The target is an SseB protein N-terminal domain-containing protein from a marine sediment metagenome: MFSDAPELSKEDKINILSGFLPDPKHLLTITPATGFYAKFKDKQEKEVYIPLVAWAFLKNGDMYPLLYKHDNRSHFIAFAIDGFMAIVHVDDLPDEEEEEEYKTK

The starting binder is a nanobody: EVQLQASGGGLVQPGGSLRLSCAASGITSRGTFMSWYRQAPGKQREVVATILYGDTTIYQDSVEGRFTISRDMAKNTVYLQMNSLKPEDTAVYFCNALDVSRNFEQYWGQGTQVTVSS

The predicted pose of the binder on its target:
């Protein structure tokens, strides 16, 4: 379980939005994305699922999926990362992923 | 094939209440989030309230405490209860569905007019 998703700092919010969003000054809110994953295909064509930490909502209604990459210690917009395939809810994950779940508590 | 039908608009005095309804059909994904938007004359369309899959709700600052978004899963209907209405709430209100699992595709209902005047 991902029990302590890091809270985005003011600088992290600005950096994420200004890198990928047309108008970061119009941020409405950032809210938890519990239960959602970003699906990626890595360089070996293996499917990898990374949990989202938050949704960024803009006042115009645009919504951006955020994830945290521990190697970079940074937040990223999921669909802006190479290999992005889809957003998937936890109930729709493959059964093999559920068998591995207990290892990540 | 997602279809949204919004209703419930009208003319009301300041301080009054209205309840908007959005009947939805064709929604097939756990990643479909429902929102109400509004657009006043000469202004850009703005999100008013959103309800996520787990019934988490998000509100624009100017309506928080006065508006409530809710959902009846059995009827596939999303509601916007609008209380303590102000003249600045006057706008055409639109129901929206966003499917994050299908490349963030959006679906829009027809607008319903809300007019708040003395």
């Amino acid at each position: 379980m991902f029990s302590d998703a890091p809270e985005l700092s003011k600088e992290d919010k600005i950096n994420i939005l200004s890198g990928f969003l047309p108008d970061p000054k119009h941020l409405l809110t950032i809210t938890p994305a519990t239960g959602f994953y970003a699906k990626f295909k890595d360089k070996q064509e293996k499917e990898v699922y990374i949990p989202l930490v938050a949704w960024a909502f803009l006042k115009n209604g645009d919504m951006y999926p955020l994830l945290y990459k521990h190697d970079n210690r940074s937040h990223f917009i999921a669909f802006a990362i190479d290999g992005f395939m889809a957003i998937v809810h936890v109930d729709d994950l493959p059964d093999e992923e559920e068998e591995e779940e207990y290892k990540t508590k | 094939e997602v279809q949204l039908q919004a209703s419930g608009g009208g003319l009301v005095q300041p301080g009054g209440s209205l309840r908007l309804s959005c009947a939805a059909s064709g929604i097939t994904s756990r990643g479909t989030f429902m929102s109400w938007y509004r657009q006043a004359p000469g202004k850009q369309r703005e999100v008013v309230a959103t309800i996520l899959y787990g019934d988490t709700t998000i509100y624009q600052d100017s309506v928080e405490g006065r508006f409530t978004i809710s959902r009846d899963m059995a009827k596939n209907t999303v509601y916007l209860q609008m209380n303590s209405l102000k003249p600045e709430d006057t706008a055409v209100y639109f129901c929206n569905a966003l499917d994050v699992s299908r490349n963030f595709e959006q679906y829009w209902g027809q607008g319903t007019q809300v007019t708040v005047s003395s």

The site lies mostly on target strands, with hydrophobic F36, W55, F57, M63 and I87, a loop containing G61, and H89 near the acidic helix residues D91 and D92. Residues are numbered sequentially along each chain, not by an antibody scheme. All structures and binding effects here come from computation, and none has been measured. Each mutant is compared with the baseline, the best design up to that point.

What follows from Y to K at position 53 and Y to T at position 59, both in CDR2? The mutant ranks far lower and cannot be placed reliably on the target. In the baseline, binder Y53 rests against target F36 and H89, while Y59 only grazes target L28. A positive charge may suit that aromatic patch poorly, but the two substitutions cannot be separated.

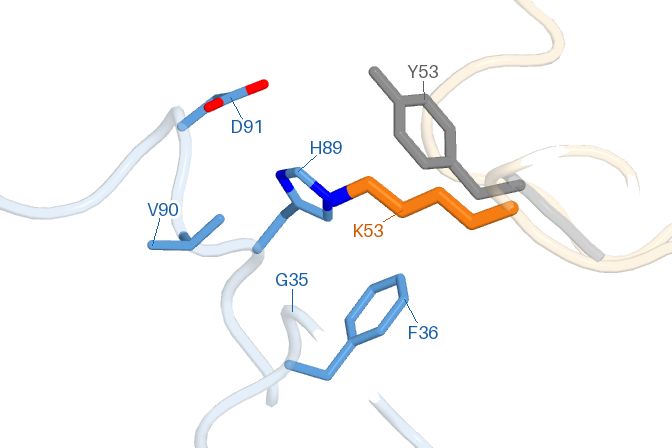
Y to K at position 53, laid onto the baseline pose near target F36, H89 and D91, with the old side chain gray, the new one orange and target residues blue. Here and below, any dashes link polar atoms that lie close in one sampled model; the description keeps to bonds found in a majority of the models.

How does Y to V at position 59 fare alone? Predicted affinity is essentially unchanged, and the baseline stays. Valine brushes target L28 as tyrosine did, so the ring seems to contribute little. Elsewhere, binder Q60 gains a hydrogen bond to the backbone of target K59, while binder Y37 loses its hold on target G61.

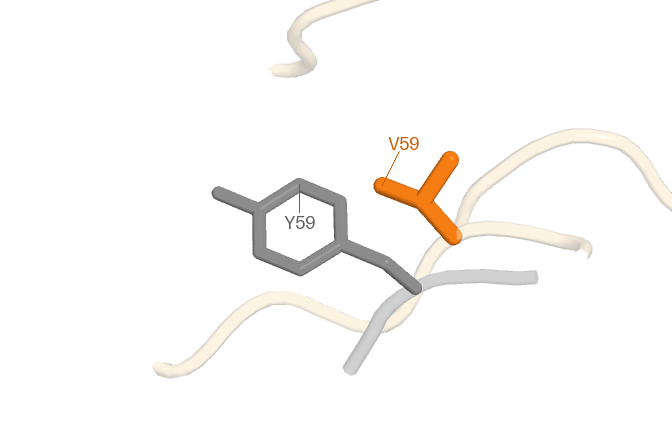
Y to V at position 59, with no target residue close enough to draw.

What about F to Y at position 104, in CDR3? The substitution is computed to be unfavorable. Both rings lie against target P65, F79 and I87, and binder Y53 even gains a hydrogen bond to target D91. The contacts do not explain the loss, though a hydroxyl may be costly in such nonpolar surroundings.

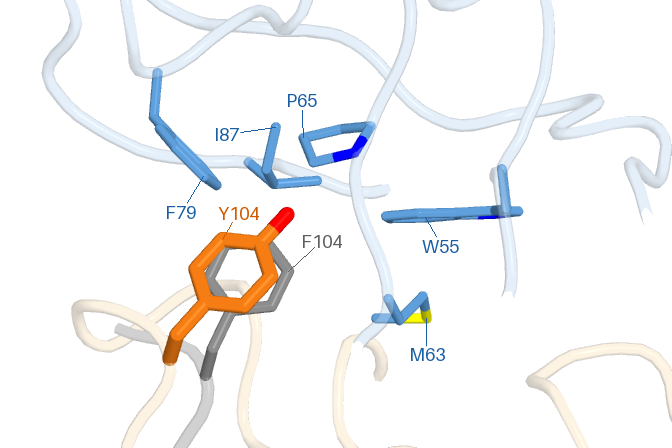
F to Y at position 104, beside target P65, F79 and I87.

What does Y to Q at position 53 do? Predicted affinity increases, and this mutant becomes the baseline. Glutamine gives up tyrosine's packing with target F36 and H89, keeping only a light touch on F36. However, binder V100 now meets target F36, and binder F104 meets target W55. A slimmer, neutral side chain may let CDR3 settle closer to the aromatic surface.

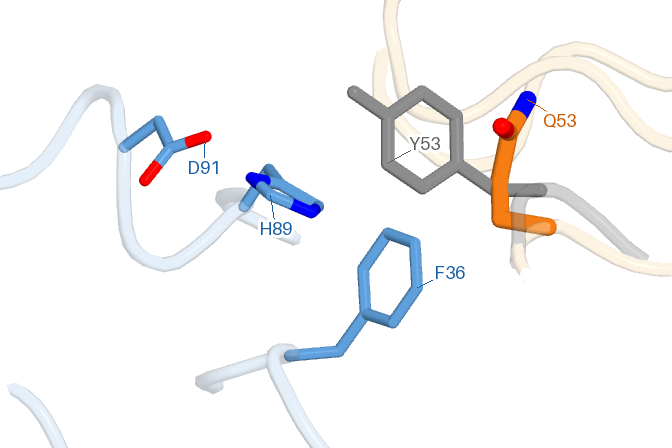
Y to Q at position 53, near target F36, H89 and D91.

What is the effect of V to E at position 100, in CDR3? The mutant is expected to be a much weaker binder, and it has no dependable modelled pose. Valine sits among target F36, W55 and I87. Glutamate there would probably have to shed water with no positive partner to compensate.

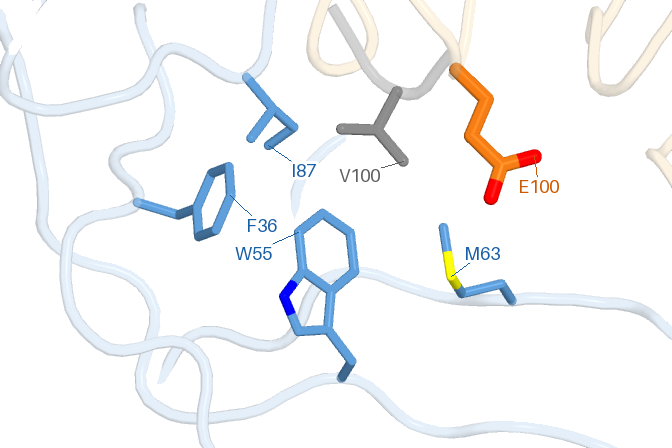
V to E at position 100, near target F36, W55 and I87.

Where does S to Y at position 101, in CDR3, rank? It ranks lower. Serine donates a hydrogen bond to the backbone of target I87. Tyrosine trades that bond for contact with target F36, I87, V88 and H89, and binder F104 also reaches target M63. The added surface apparently does not repay the lost bond or the cost of fitting a large ring.

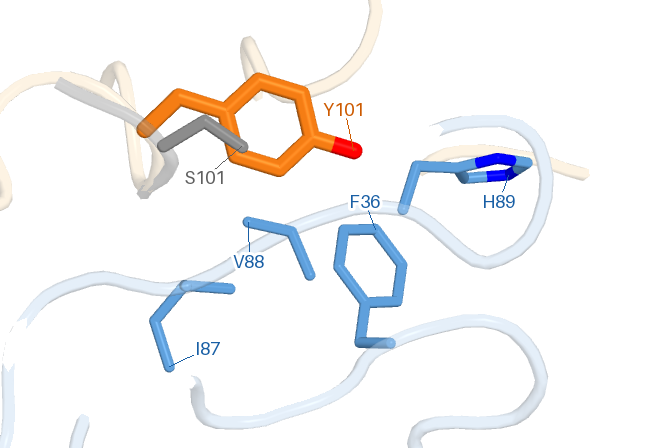
S to Y at position 101, beside target F36, I87, V88 and H89.

What happens with G to L at position 31, in CDR1? Predicted affinity decreases. Glycine just skims target F36, whereas leucine presses against F36, V88 and H89. Some neighbors gain contacts, but binder R30 loses its packing with target H89 and D91, and binder V100 leaves target F36. The new bulk seems to displace useful interactions.

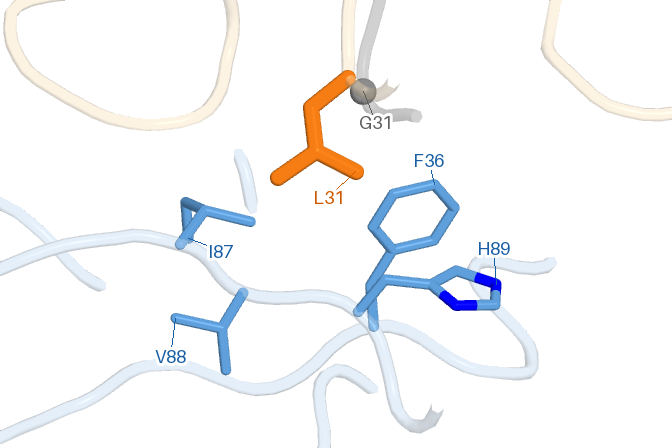
G to L at position 31, beside target F36, V88 and H89.

How does T to V at position 32, in CDR1, compare? It is computed to be favorable and is carried into the baseline. Neither residue makes lasting contact with the target, so the contacts offer no explanation. Replacing a hydroxyl with a methyl group might help the loop hold its shape.

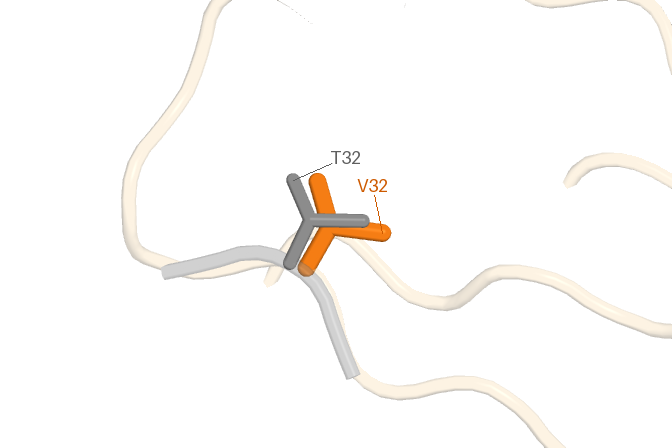
T to V at position 32, with no target residue close enough to draw.

What comes of I to E at position 58, in CDR2, together with N to L at position 103, in CDR3? The mutant is expected to be a weaker binder. Binder I58 lies across target L28, T29 and F57. Glutamate keeps L28 and reaches F2 but leaves the other two. Position 103 merely shifts its faint contact from target M1 to F84 and M85, and binder Q53 gains a hydrogen bond to the backbone of target T34. Charge on a largely nonpolar patch is a plausible cause, although neither substitution is tested alone.

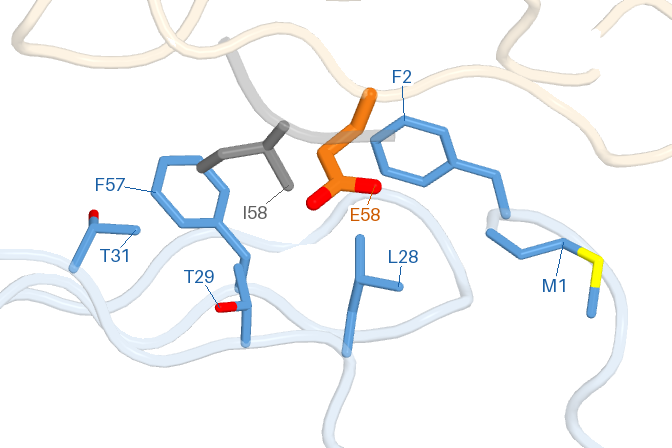
I to E at position 58, near target F2, L28, T29 and F57.

What does L to T at position 52, in CDR2, do? Predicted affinity decreases sharply. Leucine is at the fringe of target T31, and threonine at the fringe of F57. Binder F33 gains contact with target F57, binder I58 with target T31, and binder S101 forms a hydrogen bond to the backbone of target I87. Nothing in these contacts accounts for the drop.

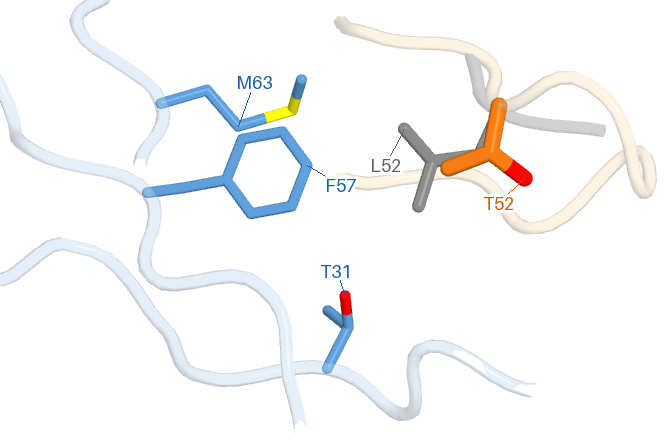
L to T at position 52, near target T31 and F57.

And L to T at position 52 combined with L to R at position 98, in CDR3? This mutant ranks higher, and both substitutions enter the baseline. Arginine keeps leucine's contact with target M63 and adds a hydrogen bond to the backbone of target G61. T52 again grazes target F57, while binder F33 gains F57 and binder T56 and I58 gain target T31. Since T52 alone ranks far lower, R98 makes the difference in this background, perhaps by anchoring to the target loop. Its effect alongside L52 is unknown.

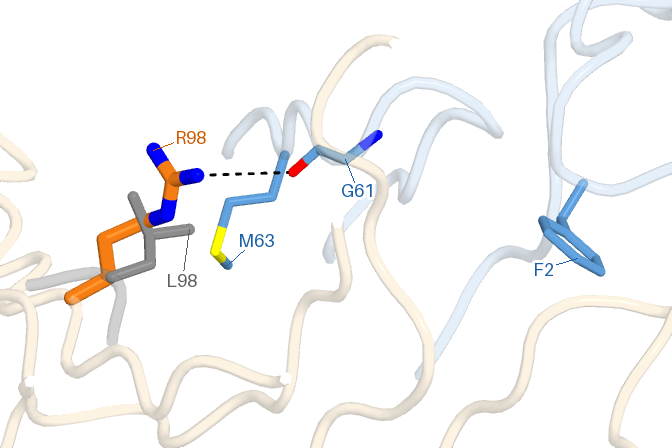
L to R at position 98, near target G61 and M63.

How does R to S at position 30, in CDR1, fare? It is computed to be strongly unfavorable. Arginine lies along target H89 and D91 and forms a salt bridge with D92. Serine retains only H89, which binder Q53 now also contacts. A short, neutral side chain seems unable to replace a long, positive one at this acidic edge.

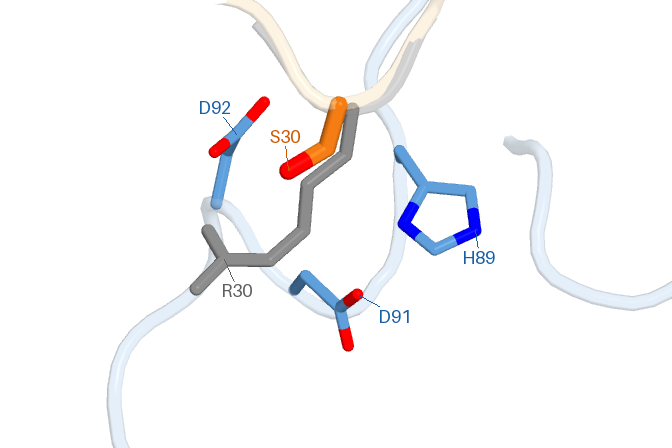
R to S at position 30, near target H89, D91 and D92.

What about F to L at position 33, in CDR1? The mutant ranks much lower, and its position on the target becomes uncertain. Phenylalanine nestles among target F36, W55, F57 and M63. Leucine is also hydrophobic, so the ring's size and flat shape probably matter.

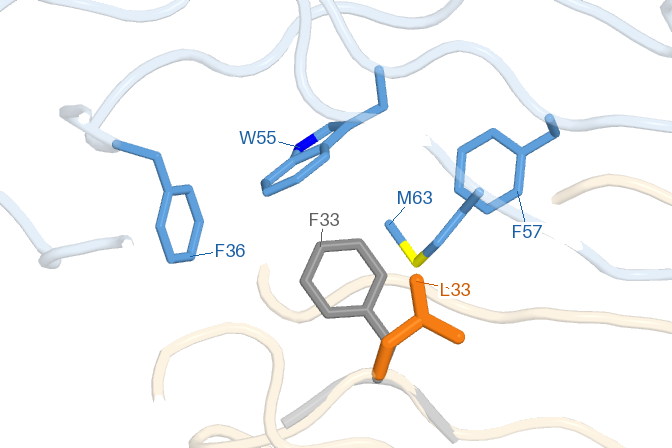
F to L at position 33, laid onto the baseline pose among target F36, W55, F57 and M63.

What does F to Y at the same position give? Predicted affinity decreases steeply. Tyrosine keeps target W55, F57 and M63 and forms a hydrogen bond to W55, but it loses F36. Binder R30 also loses its salt bridge with target D92, and binder T56 leaves target T31. Accommodating the hydroxyl may shift the whole binder. Together with the leucine result, this suggests a close fit for phenylalanine.

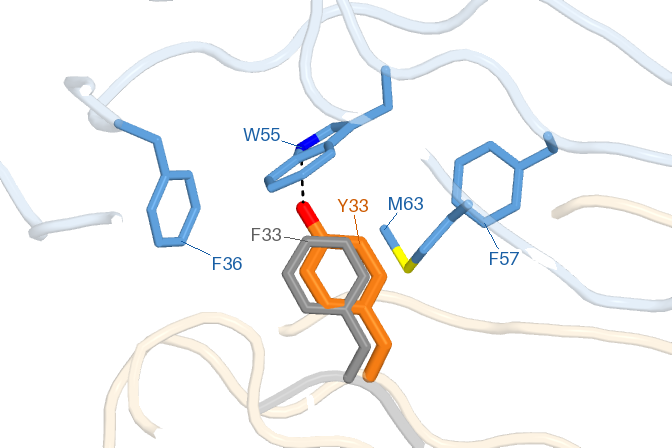
F to Y at position 33, among target F36, W55, F57 and M63.

What results from Q to K at position 53 with R to S at position 98? The mutant is expected to be a far weaker binder, with no trustworthy placement. In the baseline, binder Q53 lightly touches target F36 and H89, and R98 engages target G61 and M63. Both mutants carrying K53 lack a reliable pose, which casts suspicion on lysine, but each includes another substitution.

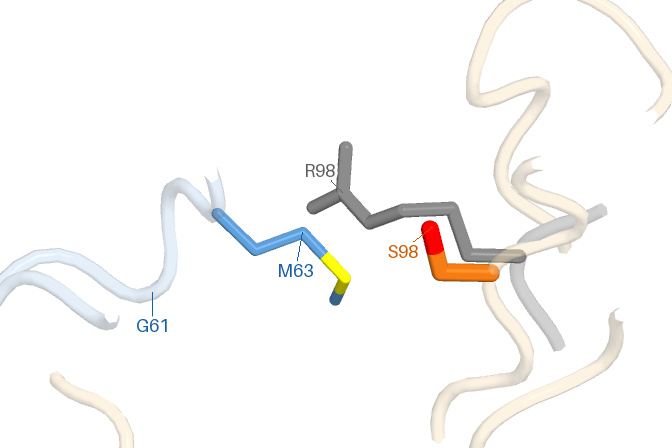
R to S at position 98, near target G61 and M63.

How do I to V at position 58 and R to T at position 98 fare together? Predicted affinity increases, and the pair joins the baseline. Valine keeps target L28, T29 and F57 but releases T31. Threonine keeps target M63 without arginine's hydrogen bond to G61, so that bond is not essential here. Binder V100 and F104 also lose contact with M63. These losses do not explain the gain. Compact, branched side chains may fit with less strain, but neither substitution can be credited alone.

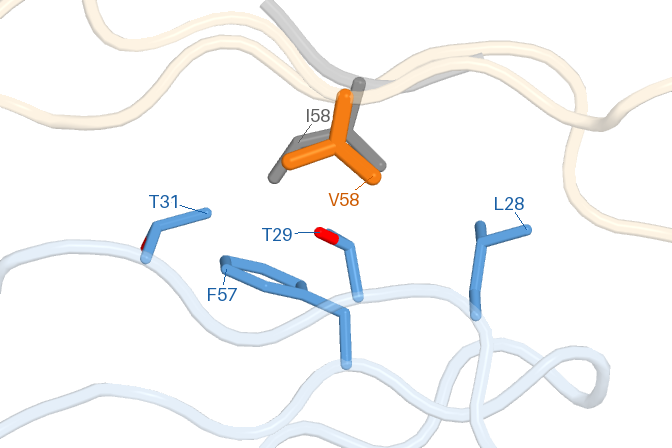
I to V at position 58, near target L28, T29, T31 and F57.

What is the effect of R to G at position 30 with S to N at position 101? The pair is computed to be highly unfavorable. Glycine abandons target D91 and the D92 salt bridge, only brushing F36 and H89. Where serine now just grazes target I87, asparagine contacts V88 and forms hydrogen bonds to D92 and the H89 backbone. Binder F104 also regains target M63. The result with serine at position 30 points to the missing arginine as the likely cause, though N101 is not tested separately.

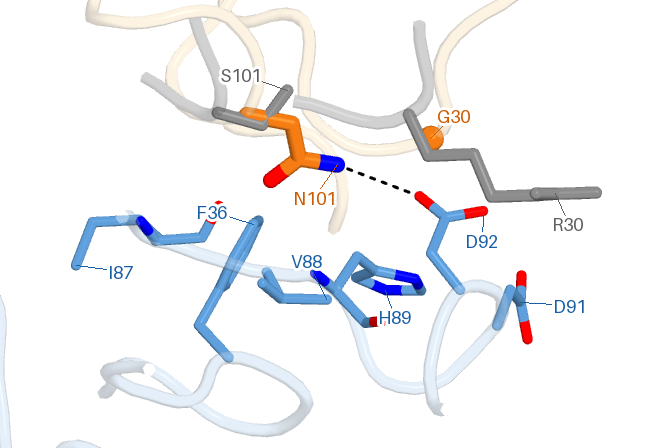
R to G at position 30 and S to N at position 101, near target F36, H89, D91 and D92.

The best design overall carries T to V at position 32, L to T at 52, Y to Q at 53, I to V at 58 and L to T at 98. It ranks far higher than the start and has a confidently predicted interface: EVQLQASGGGLVQPGGSLRLSCAASGITSRGVFMSWYRQAPGKQREVVATITQGDTTVYQDSVEGRFTISRDMAKNTVYLQMNSLKPEDTAVYFCNATDVSRNFEQYWGQGTQVTVSS

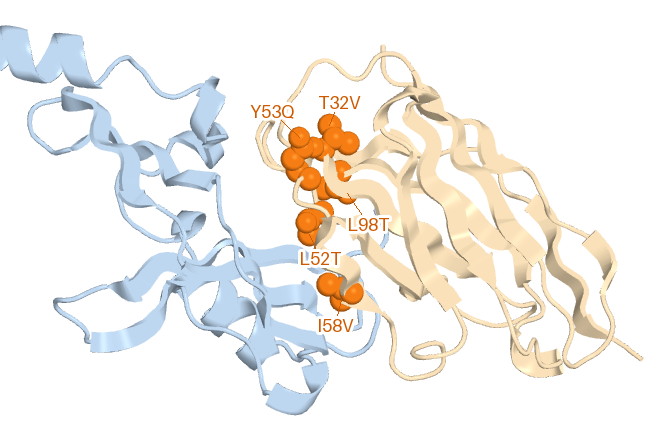
The final complex, with the target pale blue, the binder pale orange and side chains that differ from the start as orange spheres.

The predictions favor a hydrophobic core with a charged anchor at its edge. Binder position 33 needs phenylalanine among target F36, W55, F57 and M63, supported by nonpolar V100 against F36 and W55 and by F104 against W55, P65 and I87. Position 30 needs arginine's reach and charge to pair with target D92. Around these, the predictions favor neutral glutamine at 53, valine at 32, and the combination of V58, against target L28, T29 and F57, with T98, against target M63. T52 ranks well only alongside a changed position 98.

The predictions argue against tyrosine or leucine at 33, tyrosine at 104, glutamate at 100, bulk at 31 or 101, and loss of R30. Lysine at 53 and glutamate at 58 are also suspect, though seen only in pairs. On this target, extra contacts or hydrogen bonds do not by themselves raise predicted affinity.